The target was the WXG100 family type VII secretion target from Micromonospora.

Target sequence: MARNPYTTAIINNLGIDAANLRNLAETHGFDSPIGQCADMIQSTIWEMQSAERAANDAVNKIREAAEQQAGNLTGTAGTYDASWLTTYAQRANEANQKITAGIERLTTFKRLLDVLLTNA

Starting binder, a 70-residue minibinder: MSDDDFDDDFEDYLEDFIKFLRTMGPYLGPKFDSALSKAIDEAEANGRSAEEVFDALFEAFEEALDELEQ

The predicted pose of the binder on its target:
């Protein structure tokens, strides 16, 4: 399975047991408050994993562009348009914003899940 | 209307969130349930993007959750 170390670290820091989310939804029912909250946490994790992959892709493209530019400065005409660096930086920033939004969402949904489990 | 590939995926996420909010309404209080219905109607009428709708609904949800914990 592909790994998403940043998303995984966030999940662990928040005390979310991702393997237990499926059990909570199955045990309490998918239409129950606990089940729906567990499903939202799972869906938010998927959104964050997608954003983490997008962030890594954008950073890799920035690194590749920088390496190409450095090679070009050794005496050959550059073939890379600097405007693509702006595009990659924007994508990296957008992906980071999505990860940051995901952290807020996970924190809030986990807070609610804990309340629901306490009252169950 | 203009759709990006990413917006299609986020539309599914928004639909999940709306279902979640409708389930939570009775537990968050009748004031929240009324505000949720109004916010959804206003967002659809204004033609906002899925992300804009989500952000507005999430802020309302956070406020309701904060009030519940007081």
């Amino acid at each position: 399975m592909a790994r998403n170390p940043y998303t995984t670290a966030i999940i662990n820091n928040l005390g979310i047991d991702a393997a237990n989310l499926r059990n909570l939804a199955e045990t309490h029912g998918f239409d129950s408050p606990i089940g729906q909250c567990a499903d939202m946490i799972q869906s938010t994790i998927w959104e964050m994993q997608s954003a983490e992959r997008a962030a890594n892709d954008a950073v890799n493209k920035i690194r590749e562009a920088a390496e190409q530019q450095a090679g070009n400065l050794t005496g050959t005409a550059g073939t890379y348009d600097a405007s693509w660096l702006t595009t990659y930086a924007q994508r990296a920033n957008e992906a980071n914003q999505k990860i940051t939004a995901g952290i807020e969402r996970l924190t809030t949904f986990k807070r609610l899940l804990d309340v629901l489990l306490t009252n169950a | 209307m203009s759709d990006d590939d990413f917006d299609d995926d986020f539309e599914d996420y928004l639909e999940d969130f709306i279902k979640f909010l409708r389930t939570m309404g009775p537990y968050l209080g009748p004031k929240f349930d009324s505000a949720l219905s109004k916010a959804i109607d206003e967002a659809e009428a204004n033609g906002r993007s899925a992300e804009e709708v989500f952000d507005a609904l999430f802020e309302a949800f956070e406020e309701a959750l904060d009030e519940l914990e007081q």

All structures and effects on binding described here were computed, and none was measured by experiment.

The first mutant of the starting binder was F10->Y/F20->L/F58->L. On the binder's first helix, F10 had grazed target E47 and R105, and F20 had nestled among target Q36, C37, M40, F109 and L112. On its third helix, F58 had covered target E104, R105, T108 and F109. Per the model, binding moved sharply downward. Y10 hydrogen-bonded to R105 and L20 kept the old partners, but L58 held only T108. Thinner hydrophobic packing may have outweighed the new bond, and the start remained the parent sequence.

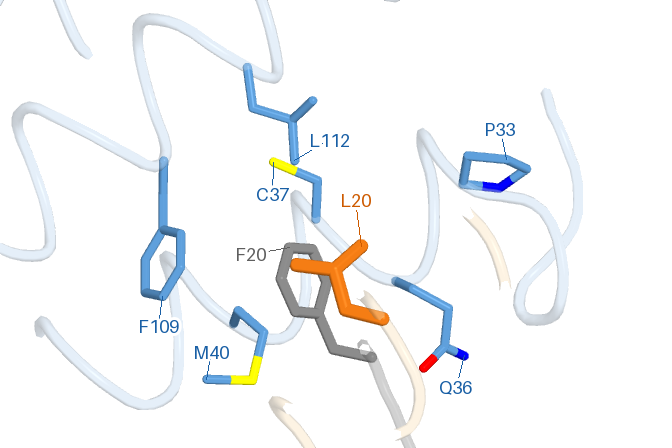
F20->L among target C37, M40, F109 and L112, with the old side chain gray, the new one orange and the target's residues blue. Throughout, dashed lines are the polar contacts of just the one model drawn; the text counts only contacts that most of the models share.

Next came D16->R/Y27->I/K38->E. Binder D16 had brushed target M40 and S43, Y27 had rested on target P33, and K38, on the second helix, had made no lasting contact. Basically, the changes pushed predicted binding upward. R16 formed a salt bridge with target D39, I27 stayed on P33 and E38 remained off the interface, while binder D55 lost its bridge to target R105. Swapping an acid for a base near D39 was a plausible source of the gain, though it was not tested alone. This mutant became the parent sequence.

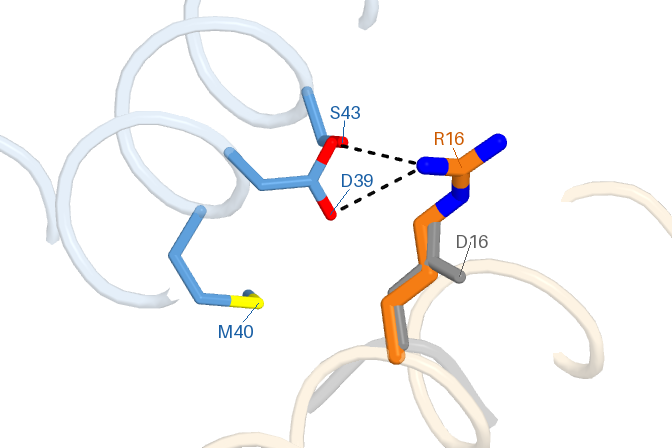
D16->R beside target D39, M40 and S43.

In T23->K/I27->H/D55->Q, the original T23 had lain against target P33 and Q36, I27 against P33, and D55 at the edge of target R105. The changes were predicted to render the binder less potent than the parent sequence. K23 left P33 for target D31, and binder K19 lost its salt bridge to that residue. H27 still met P33, while Q55 made no stable contact. The two lysines may have competed, and histidine probably suited the nonpolar proline ring less well.

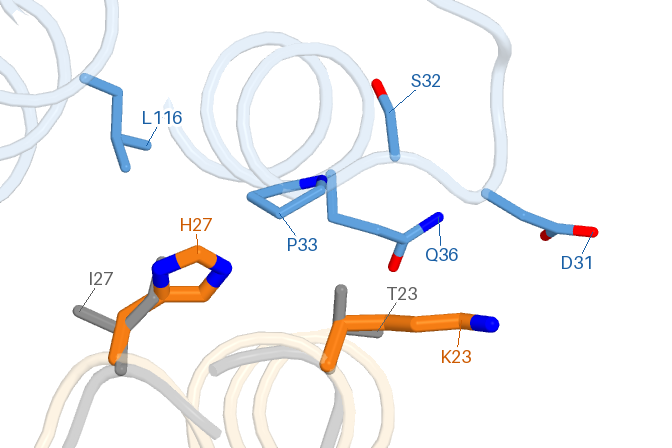
T23->K/I27->H near target D31, P33 and Q36.

The fourth mutant was D9->N/F10->L/F58->L. Binder D9 had been free of the target, F10 had leaned on target R105, and F58 had spanned target E104, R105, T108 and F109. Relative to the parent sequence, modelled binding fell steeply. N9 just reached target E47, L10 lost contact and L58 only skimmed R105. Aromatic rings can lie flat against arginine, and removing both probably left R105 poorly covered.

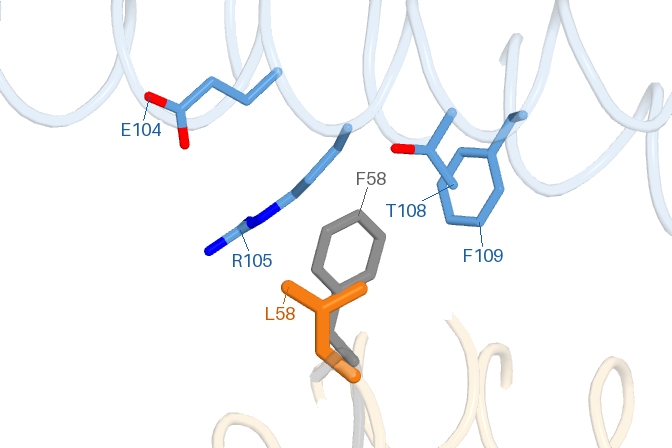
F58->L opposite target E104, R105, T108 and F109.

Y13->E/F17->K/K19->R altered the middle of the first helix. Y13 had contacted target M40, S43, T44 and R105, hydrogen-bonding to T44. F17 had sat on target M40 and F109, and K19 had touched target Q36 and paired with target D31. In essence, the changes drove predicted binding far down. E13 lay near the like-charged target E47, and K17 bridged to E47 but came close to the positive R105. R19 met target F30 and Q36 without the bridge. Placing charges on the hydrophobic surface around M40 was the likely problem.

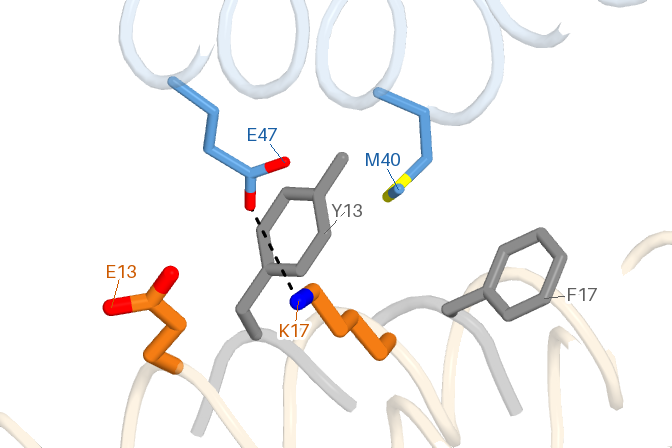
Y13->E/F17->K near target M40 and E47, with the old binder laid onto the new pose.

Before R16->V/F61->I/E69->Q, binder R16 and E69 had formed salt bridges with target D39 and R111, respectively, and F61 had rested on target T108, F109 and L112. The model rated this mutant much less potent than the parent sequence. V16 touched target M40, I61 retained only L112, and Q69 made a hydrogen bond to R111. Neutral side chains could not preserve the charge pairs, which probably compounded the loss of the ring.

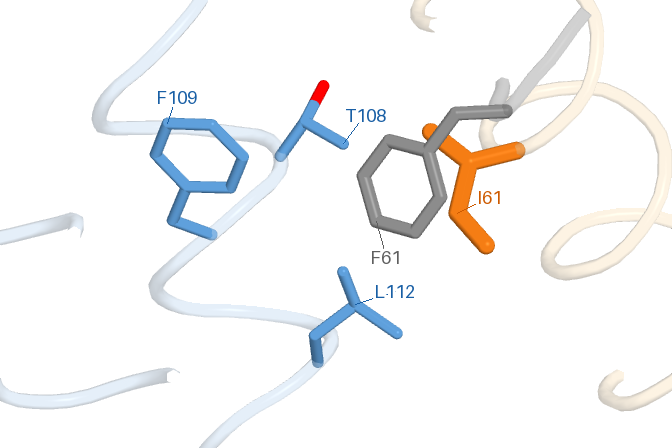
F61->I facing target T108, F109 and L112.

F58->L/E62->T/E69->W lay entirely on the third helix. F58 had covered the patch around target R105 and F109, E62 had hydrogen-bonded to target T108 despite the nearby negative E104, and E69 had paired with target R111. Per the model, binding dropped a long way. L58 and T62 made only glancing contacts, and W69 settled on target V115. Binder F61 also lost T108. Relief from the E104 repulsion apparently did not make up for looser packing and the missing polar bonds.

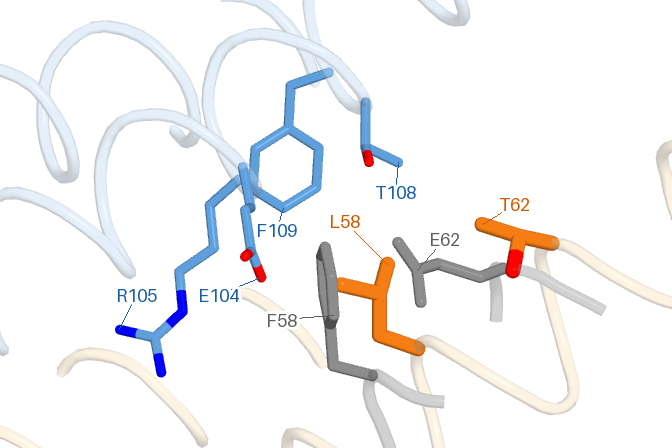
F58->L/E62->T across from target E104, R105, T108 and F109.

The eighth mutant was F20->I/F54->L/L65->M. F20 had filled the site around target C37, M40, F109 and L112, F54 had touched target R105, and L65 had lain along target R111 and L112. Basically, predicted binding was pushed far downward. The binder shifted, with I20 leaving M40 and F109 and picking up target P33 and L116. L54 lost contact, and M65 traded L112 for target V115. A short, branched isoleucine may have been unable to fill the ring's place, though any of the changes could have moved the pose.

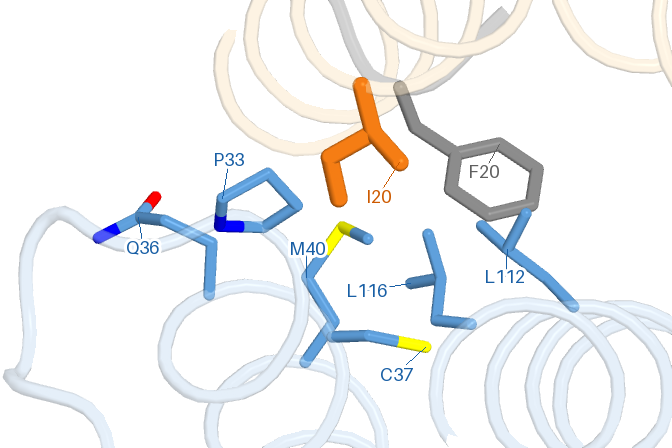
F20->I among target P33, C37, M40, L112 and L116, with the old binder laid onto the new pose.

In D9->F/I27->V/F54->Y, the replaced D9 had lacked a partner, I27 had touched target P33, and F54 had touched target R105. The changes were expected to leave the binder far less potent than the parent sequence. F9 grazed target E47, V27 reached both P33 and target L116, and Y54 added a hydrogen bond to R105. Binder F10 came away from R105, but the contacts did not explain so large a drop.

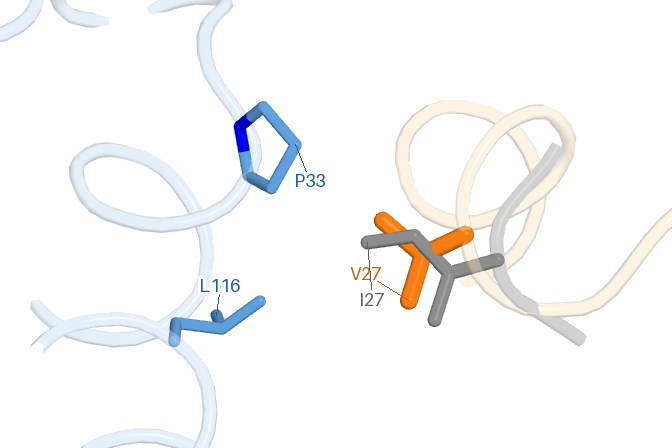
I27->V next to target P33 and L116.

D9->N/T23->S/F54->L again replaced the unengaged D9, along with T23, which had met target P33 and Q36, and F54, which had met target R105. Computed binding moved well below that of the parent sequence. N9 brushed target E47 and L54 still reached R105, but S23 kept only Q36. Binder K19 lost target D31 and Q36, and F10 lost R105. Serine lacks threonine's methyl group, which may have loosened this end of the helix.

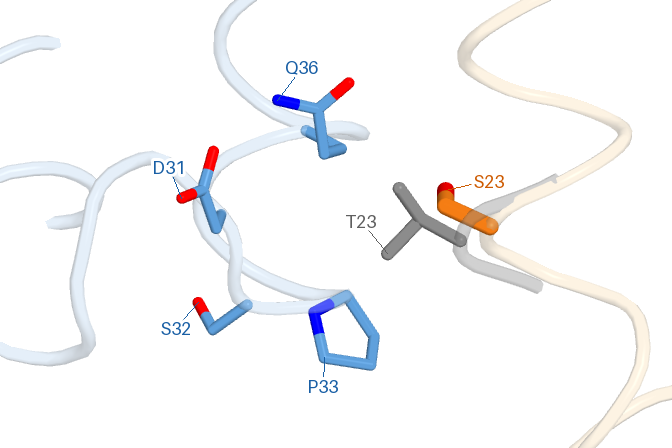
T23->S near target D31, P33 and Q36.

The next mutant was R16->I/F54->E/E62->N. R16 had paired with target D39, F54 had leaned on target R105, and E62 had hydrogen-bonded to target T108. On balance, the changes pushed predicted binding downward. I16 lay on target M40 and S43, and N62 hardly reached T108. Binder E54 and D55 both bridged to R105, while F10 and Y13 withdrew from it. The new charge pairs seemed not to repay the lost ring contacts and D39 bridge.

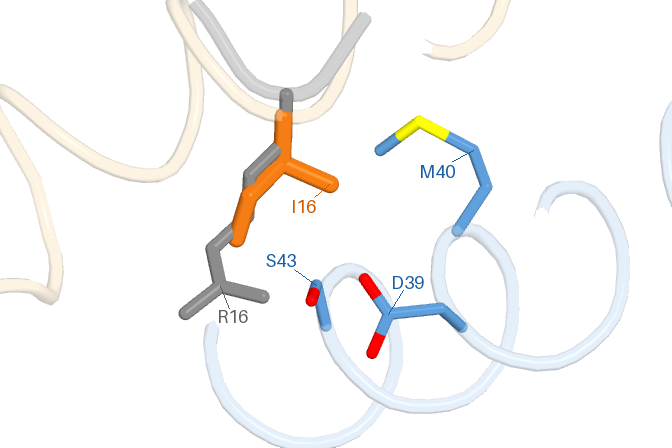
R16->I beside target D39, M40 and S43.

Before Y13->R/F20->Y/I27->V, Y13 had spanned target M40, S43, T44 and R105, F20 had sat between target C37, M40, F109 and L112, and I27 had rested on target P33. The prediction made this binder much less potent than the parent sequence. R13 gave up the tyrosine's partners for a salt bridge with target E47. Y20 lost L112, and V27 added target L116. One charge pair was probably a poor substitute for a broadly seated ring, and a hydroxyl at position 20 may have fitted badly in nonpolar surroundings.

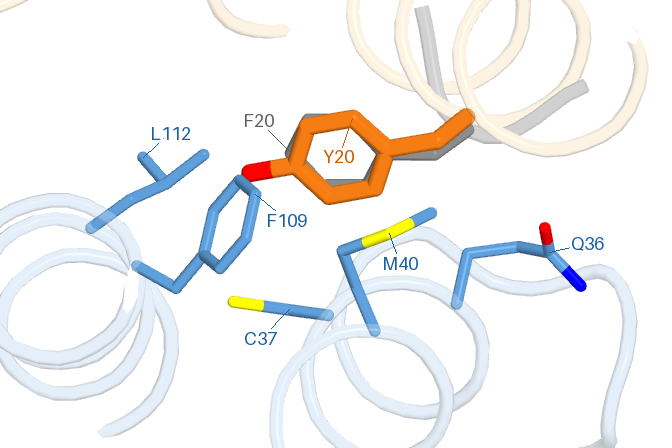
F20->Y among target Q36, C37, M40, F109 and L112.

F10->E/T23->L/L65->S touched both ends of the interface. F10 had contacted target R105, T23 target P33 and Q36, and L65 target R111 and L112. Per the model, binding went steeply down. E10 only skimmed target E47 and K98, L23 exchanged P33 for target D31, and S65 no longer held the target. Binder R16 also lost its bridge to target D39. Replacing hydrophobic side chains with polar ones at 10 and 65 probably cost useful packing.

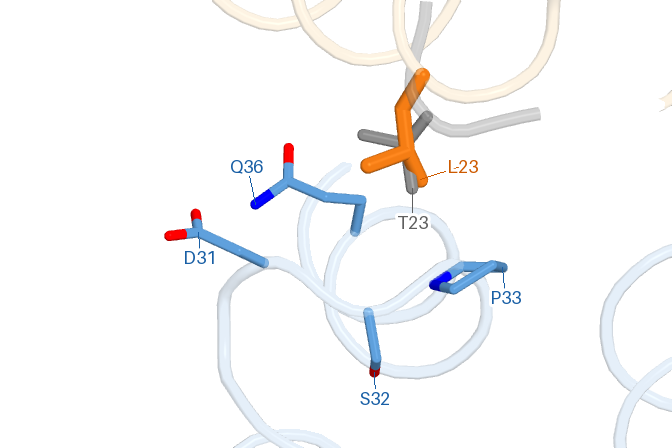
T23->L near target D31, P33 and Q36.

The fourteenth mutant was D9->T/R16->W/F54->L. D9 had made no regular contact, R16 had bridged to target D39, and F54 had lain against target R105. Basically, this sent predicted binding far downward. T9 grazed target E47 and L54 stayed on R105, which binder F10 left. Despite its size, W16 only brushed target D39, M40 and S43, suggesting that bulk could not stand in for a complementary charge.

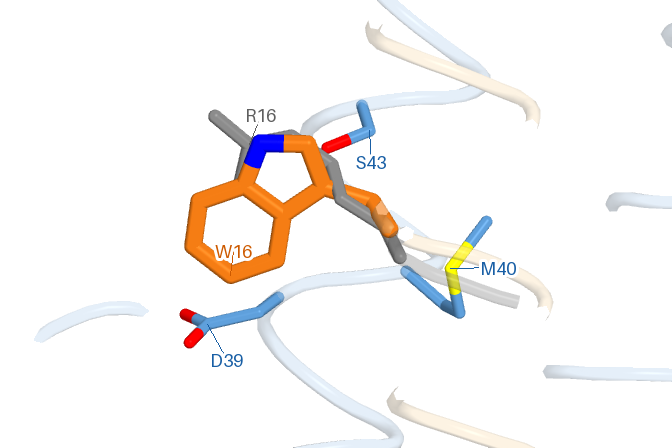
R16->W beside target D39, M40 and S43.

In K19->R/F20->Y/F58->Y, the old K19 had engaged target D31 and Q36, F20 the site including target L112, and F58 target E104, R105, T108 and F109. The changes were predicted to make the binder less potent than the parent sequence. R19 kept the D31 bridge and added target F30. Y58 hydrogen-bonded to T108, but binder E62 stopped doing so, leaving no obvious gain. Y20 again lost L112, as did binder M24, hinting that the hydroxyl disturbed this hydrophobic patch.

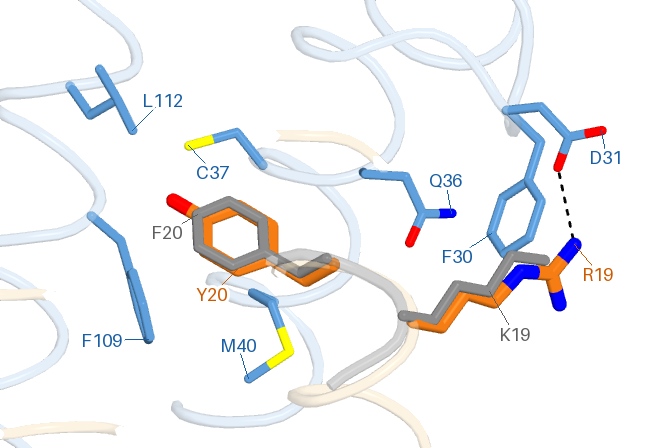
K19->R/F20->Y near target F30, D31, Q36, M40 and L112.

R16->T/F58->L/E62->R followed. R16 had paired with target D39, F58 had covered the stretch around target R105 and F109, and E62 had bonded to target T108 close to the like-charged E104. Modelled binding declined relative to the parent sequence. L58 kept R105, T108 and F109 this time, and R62 retained the hydrogen bond without the repulsion. T16 made only light contact, and binder K19 lost target D31, so the missing salt bridges were a likely cost.

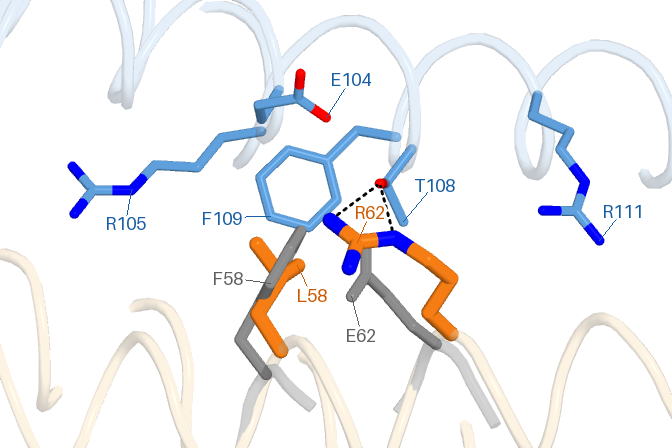
F58->L/E62->R opposite target E104, R105, T108 and F109.

Before Y13->R/F20->I/M24->L, Y13 had been seated on target M40, S43, T44 and R105, F20 among target C37, M40, F109 and L112, and M24 on target P33 and L112. In short, the changes pushed predicted binding far downward. The model could not place this mutant reliably, so its contacts were unknown. Removing both rings may have left the first helix without an anchor.

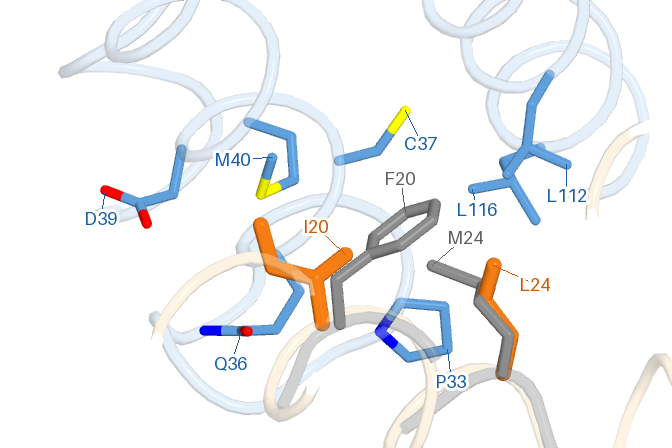
F20->I/M24->L near target P33, C37, M40 and L112, with the mutant laid onto the earlier design's pose.

In F17->M/D55->Y/F58->Q, the original F17 had rested on target M40 and F109, D55 had grazed target R105, and F58 had covered target E104, R105, T108 and F109. The changes were predicted to render the binder more potent than the parent sequence. M17 kept both hydrophobic partners, Y55 lay against E104, and Q58 only brushed T108. Binder F54 now covered the patch that F58 had occupied, and Y13 gained a hydrogen bond to R105, although K19 lost target D31 and Q36. This repacking may explain why the ring at 58 could be spared, but no single change could be credited. All three were kept.

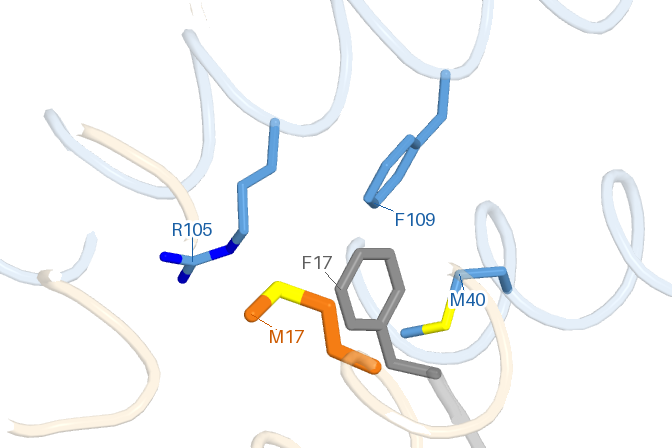
F17->M beside target M40, R105 and F109.

That mutant was the best design overall, with a confidently modelled interface and better predicted binding than the start. It carried D16->R/F17->M/Y27->I/K38->E/D55->Y/F58->Q.

Final sequence: MSDDDFDDDFEDYLERMIKFLRTMGPILGPKFDSALSEAIDEAEANGRSAEEVFYALQEAFEEALDELEQ

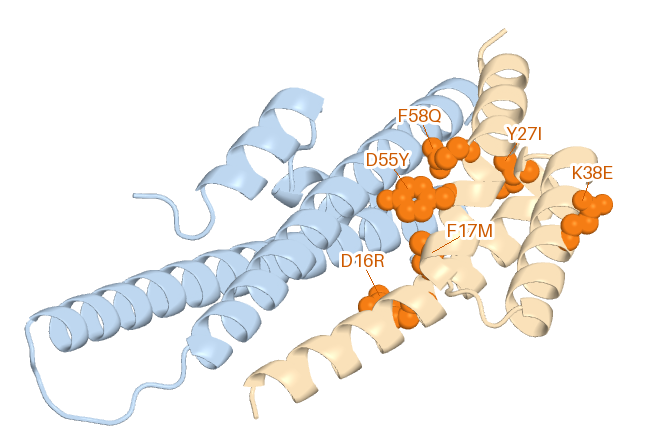
The whole final complex, with the target pale blue, the binder pale orange and the side chains that differ from the start as orange spheres.

The predictions favored a hydrophobic center over target C37, M40, F109 and L112, supplied by binder F20 and a nonpolar residue at 17, either methionine or phenylalanine. Binder Y13 combined broad contact with hydrogen bonds to target T44 and R105. The target patch of E104, R105, T108 and F109 was best covered by an aromatic ring, from F58 at first and F54 in the end. Around this center, binder M24 and I27 covered target P33, while F10, F61 and L65 extended the nonpolar contact. At the rim, the model favored complementary charges, with binder R16 facing target D39, E51 facing target R105, and D66 and E69 facing target R111.

Because changes always came in groups, the things to avoid were less certain for any one position. Predicted binding fell in every mutant that put a charge at 13 or 17, replaced F20, R16 or T23, or put leucine at 58. New salt bridges or hydrogen bonds did not rescue mutants that gave up central packing.